# Variants of a helical minibinder against a DUF433 protein

The target is a DUF433 domain-containing protein from Cyanobacteriota, and the starting design is a 76-residue minibinder with four helices.

Target sequence: MTLASNEQTAIIRTERGLTIAGTRITLYDVMDYVTAQYPPKFIQGLFDLTEEQINTALAYIEAHRADVEAEYQQVLKEAEELRQYYEEQNRERVARIAAQPPKPGSEAAWEKLRVAKAKRESKV

Starting design: MAFLRRFYRLDPGDRDSGLEILEDFEEFVDLDNELLREVVELFASAVRDDADPDDIAYYGYLLRQAMEEVARSRAQ

Predicted structure:
Amino acid sequence: MTLASNEQTAIIRTERGLTIAGTRITLYDVMDYVTAQYPPKFIQGLFDLTEEQINTALAYIEAHRADVEAEYQQVLKEAEELRQYYEEQNRERVARIAAQPPKPGSEAAWEKLRVAKAKRESKV
Amino acid sequence: MAFLRRFYRLDPGDRDSGLEILEDFEEFVDLDNELLREVVELFASAVRDDADPDDIAYYGYLLRQAMEEVARSRAQ
Repeated sequence: MTLASNEQTAIIRTERGLTIAGTRITLYDVMDYVTAQYPPKFIQGLFDLTEEQINTALAYIEAHRADVEAEYQQVLKEAEELRQYYEEQNRERVARIAAQPPKPGSEAAWEKLRVAKAKRESKV
Repeated sequence: MAFLRRFYRLDPGDRDSGLEILEDFEEFVDLDNELLREVVELFASAVRDDADPDDIAYYGYLLRQAMEEVARSRAQ
């Protein structure tokens, strides 16, 4: 017996894959946090989802876990390939950026990044 | 991290690519992180103002570094 929410909260297939209807959020986005064992309420708040939307997404994932996991791994692989493609296309530009001193107006952001990295590395 | 994976689609210096990334950020509410909020605004300003492609790429690189740091912190 199915007590289905309608198409308003359905999981649909778009060009991005399995997607929460009415949003740009995919089940693979949700999988990033499911695999990291975040509680549903955290995930709901992160993506600004309704309770019905997150519950539908999680129920779909668990009901179709093997298929969703396989698609998730393919999405991760394709994203890494795209990252490498753009990195190769822009290698010299990226190298120049990485070698630059902080642009005026960005110094505080770079310092916060440095501090965050140091804090993470000192924390167990 | 979902945000980081979507960011991998960014063509450095390309304004249209940057605009698409910013639309995705509207769906992601990881703005409680002060570093990400500040860096997203720097990047968004460059994209909205149609800054020189090198400036867009610069702030895109900074944003990527910040997102990777947040992702590593959450992996701990």

Binder helix 1 lies against target Asp29, Asp32 and the helix bearing Ala79, while acidic residues on helix 2 face target Arg16 and Arg24. Helices 3 and 4 meet the target stretch from Arg93 to Arg120. All structures and binding changes here are computed, not measured, and reflect how a structure prediction model rates each variant's interface.

## The first loop and the end of helix 4

Leu10Thr replaces a loop residue that grazes target Tyr86. It is predicted to strengthen binding and becomes the best design so far. Threonine touches Tyr86 just as lightly, but binder Asp11 gains a hydrogen bond to target Asn90, and binder Glu20 a salt bridge to target Arg16. The benefit may come indirectly, through how the loop sits.

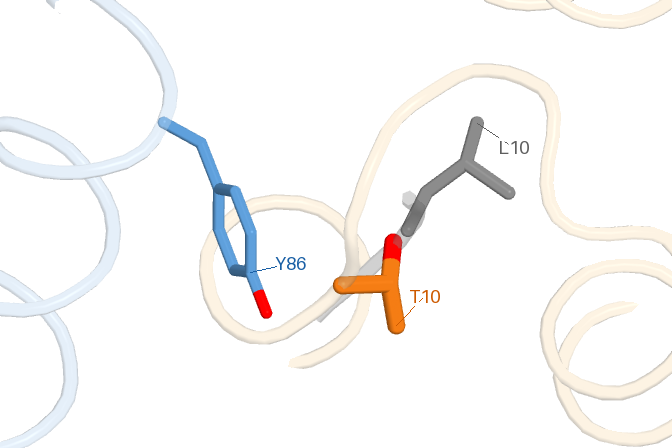
Leu10Thr beside target Tyr86, with the old side chain gray, the new one orange and target residues blue. Here and below, any dashes link polar atoms that lie close in one sampled model; some don't hold up in repeat predictions, and the text doesn't count them.

Gly13Asn comes with Glu69Trp. The glycine skims target Arg93, while the glutamate lies along target Leu113, Ala116 and Lys117 and pairs with Arg120. This variant comes out far behind in the prediction and is dropped. Asn13 hydrogen-bonds to target Asn90 and Arg93, but neighboring loop residues lose their bonds to those partners. Trp69 gives up the salt bridge, so either replacement could be responsible.

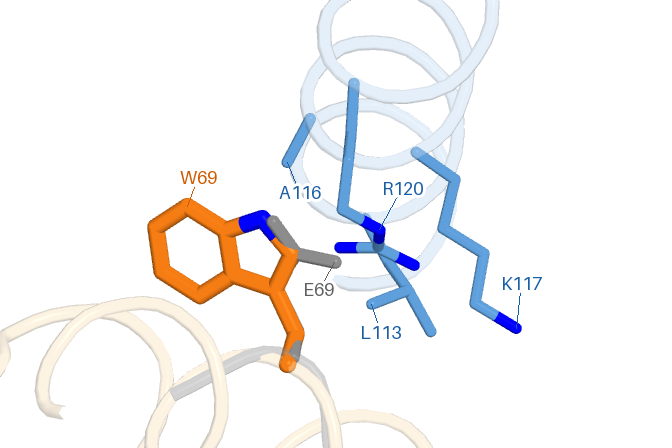
Glu69Trp with target Leu113, Ala116, Lys117 and Arg120.

Leu42Met and Arg72Ala alter a leucine touching target Ser106 and an arginine near the like charge of target Arg120. Predicted binding is about the same, and neither is kept. The likely repulsion disappears and Met42 reaches target Ala109, but binder Glu38 loses that contact, so small effects may cancel.

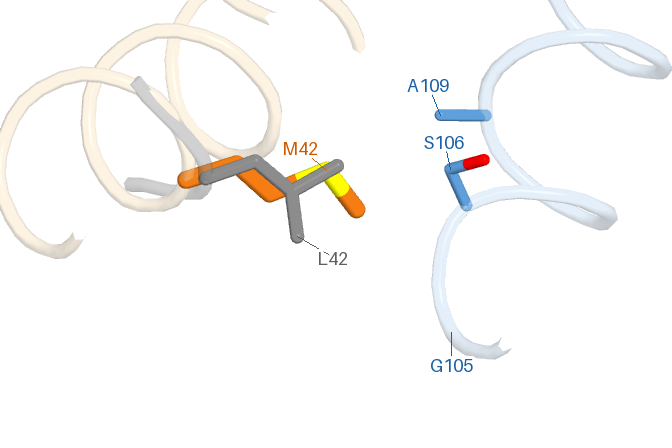
Leu42Met with target Gly105, Ser106 and Ala109.

## Helices 1 and 2 and the face of helix 4

Ala2Asn and Tyr61Phe replace an alanine against target Asp29 and a tyrosine against target Val94, Ile97 and Trp110. The pair is expected to hurt and is set aside. Asn2 hydrogen-bonds to target Asp32, while Phe61 loses contact with Val94. Reduced packing or a shift of helix 1 could explain the cost.

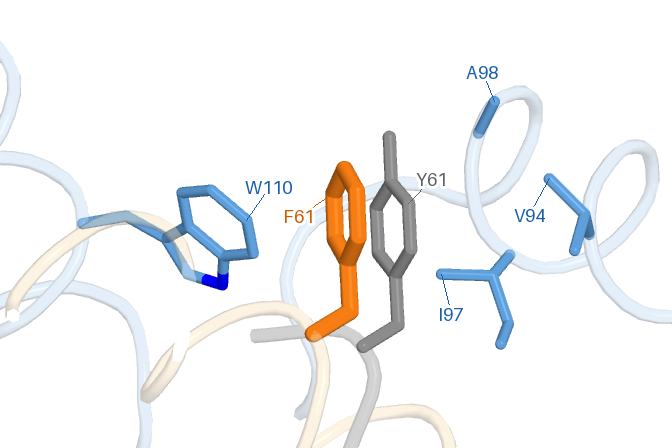
Tyr61Phe with target Val94, Ile97, Ala98 and Trp110.

Arg9Ala and Phe28Leu shorten two side chains: the arginine rests on target Ala79 and Leu82, the phenylalanine on target Ile25 and Phe47. The calculation favors this variant, and both replacements carry forward. Ala9 keeps Leu82, Leu28 only brushes target Leu46, and some polar contacts vanish elsewhere. The contacts do not explain the gain.

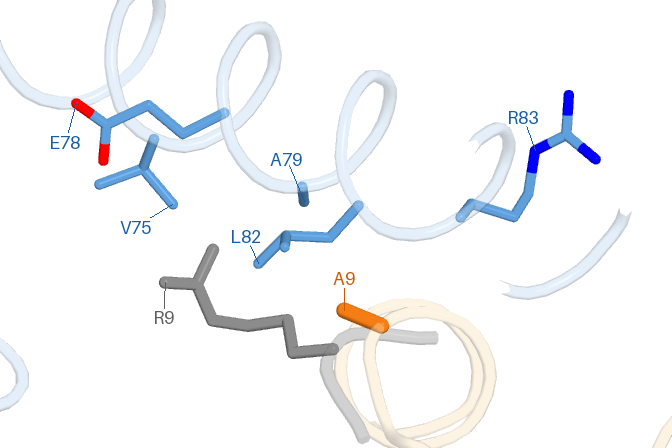
Arg9Ala with target Val75, Glu78, Ala79, Leu82 and Arg83.

Phe7Leu and Leu28Met change a residue with no lasting target contact and the leucine near target Leu46. The prediction hardly moves, so the best design so far stands. Leu7 has no partner either, and Met28 only skims Leu46, which fits a neutral result.

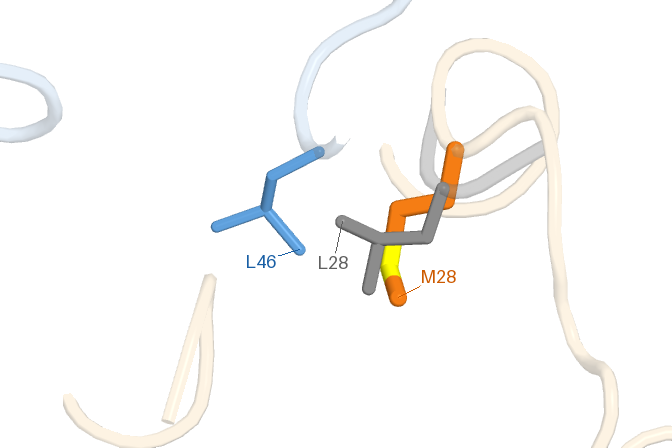
Leu28Met beside target Leu46.

Asp24Glu lengthens an acid that bridges target Arg16 and Arg24, and Ala57Gln enlarges a residue against target Arg93. Together they are predicted to weaken binding greatly and are discarded. Gln57 adds a hydrogen bond to Arg93, but Glu24 holds only Arg16, and binder Arg5 loses target Asp32. Aspartate's shorter reach may suit the arginine pair, though the two replacements are not tested apart.

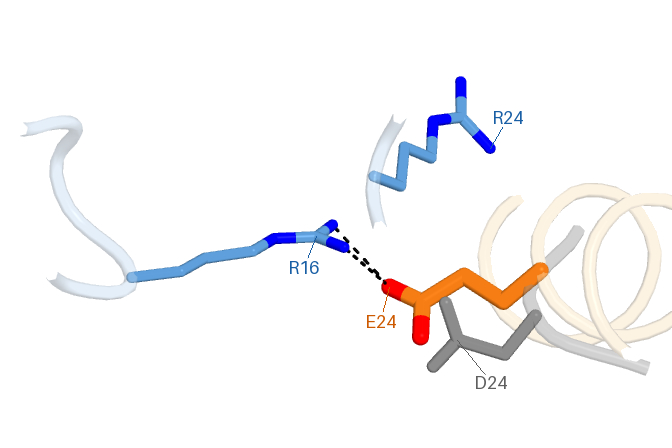
Asp24Glu with target Arg16 and Arg24.

Asp11Asn and Ala66Val act on an aspartate against target Tyr86 and an alanine just within reach of target Leu113. The variant comes out level in the prediction and is not kept. Asn11 hydrogen-bonds to target Asn90 and Val66 settles against Leu113, but lost helix 3 packing may offset these gains.

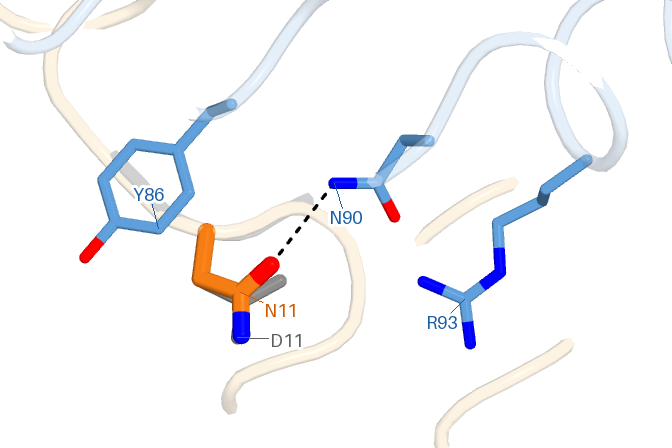
Asp11Asn with target Tyr86, Asn90 and Arg93.

Arg5Ala and Asp55Ser replace two charged residues. The arginine pairs with target Asp32 and lies over Leu76 and Ala79; the aspartate pairs with target Lys103. By the model, this variant is much less likely to bind, and it is dropped. Ala5 keeps only Ala79, and Ser55 scarcely reaches Lys103. Losing salt bridges at separate parts of the interface is the likely cause.

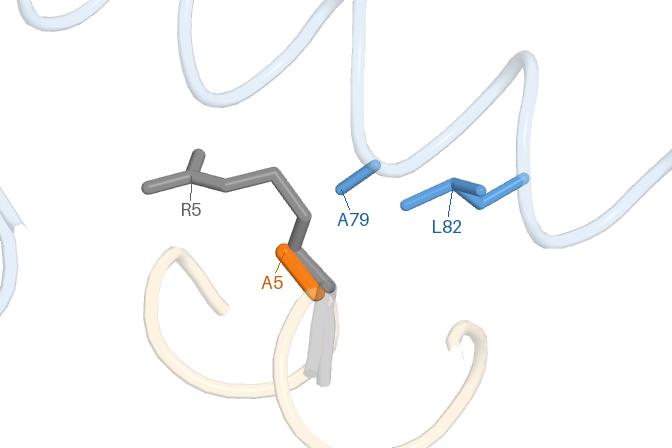
Arg5Ala near target Ala79 and Leu82, with the old binder laid onto the new pose.

Leu28Met now comes alone, replacing the leucine that brushes target Leu46. Predicted binding is essentially unchanged, and leucine stays. Here methionine reaches target Ile25, Asp29 and Phe47, so added contact at this position is apparently not enough by itself.

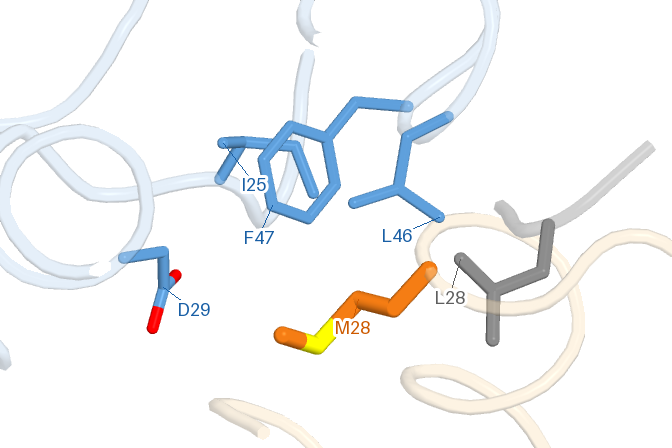
Leu28Met with target Ile25, Asp29, Leu46 and Phe47.

## Around target Asp29

Ala2Gln and Pro53Leu replace an alanine now resting on target Phe47 and a proline grazing target Arg93. The calculation disfavors the pair, and neither is kept. Gln2 touches target Leu46 and Phe47 and makes a backbone hydrogen bond to Tyr33, while Leu53 leans on Arg93. These added contacts leave the decline unexplained.

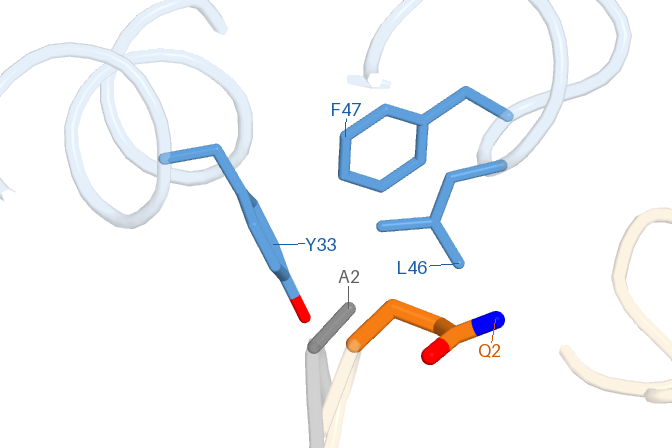
Ala2Gln with target Tyr33, Leu46 and Phe47.

Ala2Ser changes the same alanine, this time with Arg6Ala. Binder Arg6 sits near target Arg16, pairs with Asp29 and hydrogen-bonds to the backbone of Arg24. The variant falls behind in the prediction and is set aside. Ser2 hydrogen-bonds to Asp29, but Ala6 has no stable partner. A hydroxyl probably cannot make up for the arginine's charge and reach.

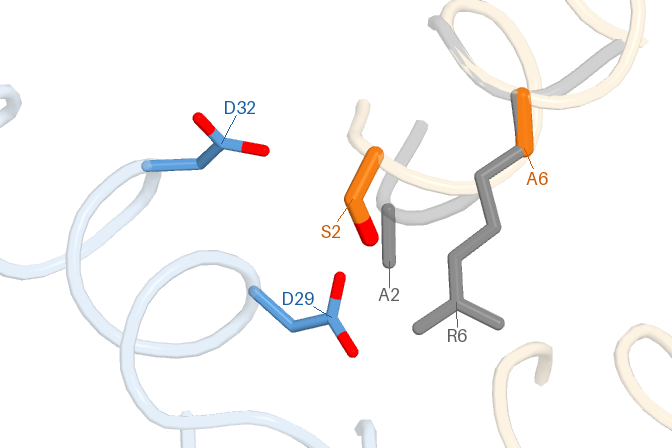
Ala2Ser and Arg6Ala near target Asp29 and Asp32, with the old binder laid onto the new pose.

Phe25Ile, at a position without persistent target contact, is combined with Leu28Met, near target Leu46. This pair is expected to help and becomes the best design so far. Met28 lies against target Ile25 and Asp29, and binder Arg5 regains its salt bridge to Asp29. Binder Ile25 has no steady target partner. Since Leu28Met alone is neutral, isoleucine seems to matter, perhaps by adjusting the binder's own packing, alone or together with methionine.

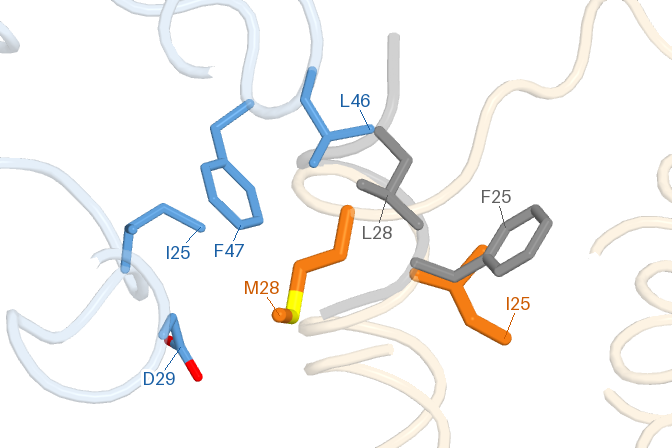
Binder Leu28Met and Phe25Ile with target Ile25, Asp29, Leu46 and Phe47.

Arg6His and Tyr61Thr replace the arginine paired with target Asp29 and the ring covering target Val94, Ile97, Ala98 and Trp110. Binding is predicted to weaken, and both are dropped. His6 hydrogen-bonds to Asp29 without a salt bridge, and Thr61 reaches only Ile97. Either shorter side chain could account for the loss.

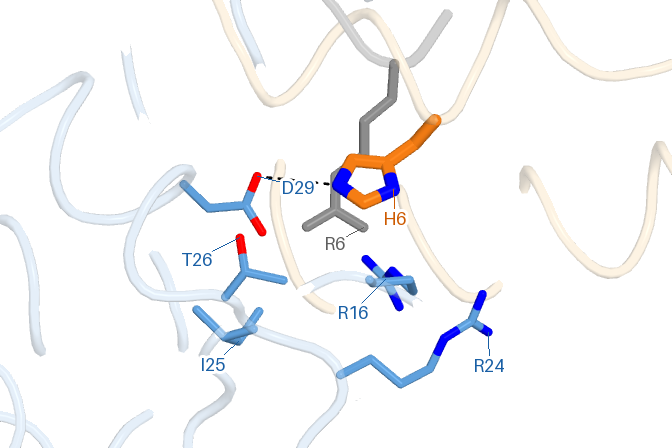
Arg6His with target Arg16, Arg24, Ile25, Thr26 and Asp29.

## From target Lys103 to Lys112

Phe7Leu, still at a position without a target partner, accompanies Glu38Ile. The glutamate pairs with target Lys112 and hydrogen-bonds to the backbone of Ala109. The calculation shows no real preference, so neither carries forward. Ile38 touches both target residues without the polar bonds, suggesting that packing can suffice here.

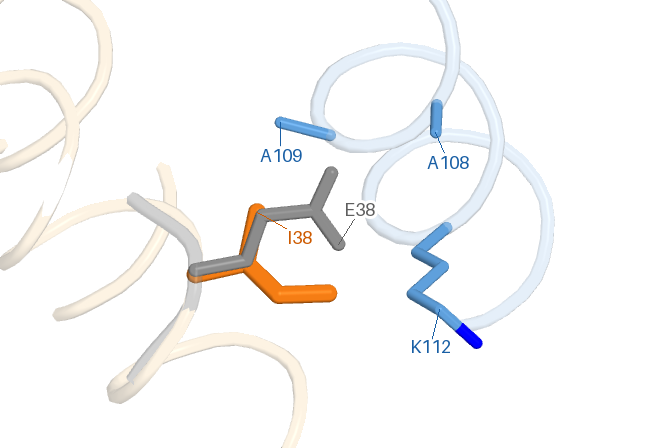
Glu38Ile with target Ala108, Ala109 and Lys112.

Tyr59Arg replaces a ring lying against target Lys103. It is strongly disfavored by the calculation, and tyrosine stays. Arg59 finds no lasting contact, and distant binder Arg5 loses its salt bridges to target Asp29 and Asp32. A positive charge beside the lysine plausibly repels it and shifts the whole binder.

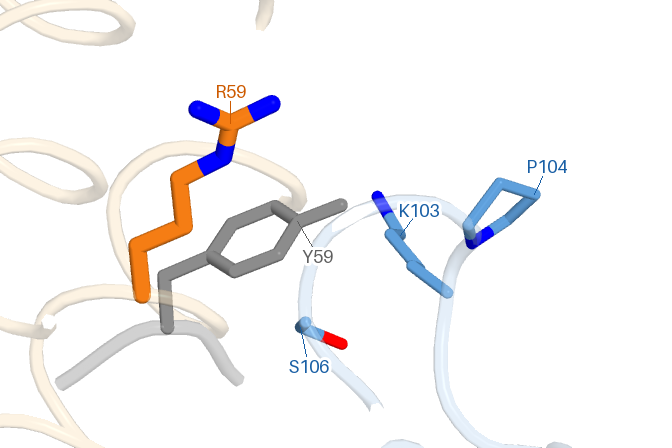
Tyr59Arg with target Lys103, Pro104 and Ser106.

## The whole interface

The best design overall carries Arg9Ala, Leu10Thr, Phe25Ile and Phe28Met. It comes out far ahead of the start in the prediction, with a confidently modelled interface.

Final design: MAFLRRFYATDPGDRDSGLEILEDIEEMVDLDNELLREVVELFASAVRDDADPDDIAYYGYLLRQAMEEVARSRAQ

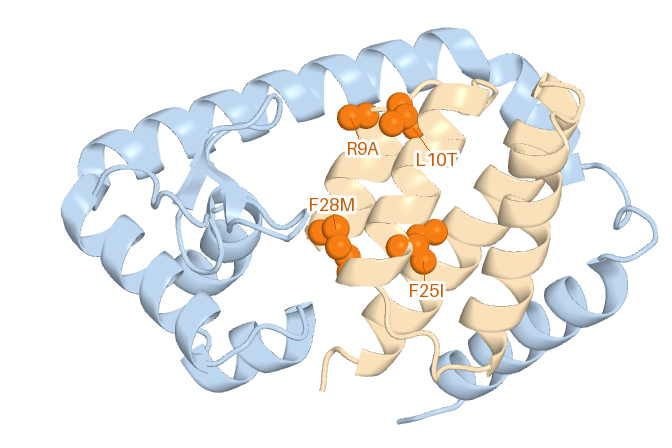
The final complex, with the target pale blue, the binder pale orange and side chains that differ from the start as orange spheres.

The predictions favor a binder that matches this target's charges: arginines at binder positions 5 and 6 for the target's Asp29 and Asp32 patch, aspartate at 24 for target Arg16 and Arg24, and acids at 55 and 69 for target Lys103 and Arg120. Binder tyrosines 58, 59 and 61 cover the target surface around Ile97, Lys103 and Trp110. Of these positions, only 59 is tested alone, and 58 is never varied.

The predictions also favor threonine at binder position 10 and isoleucine at 25 alongside methionine at 28, and they accept alanine at 9. They argue against arginine at 59 and, on the evidence of paired replacements, against shortening the arginines at 5 and 6, replacing Tyr61 or putting polar side chains at position 2. Extra contacts alone do not reliably improve predicted binding.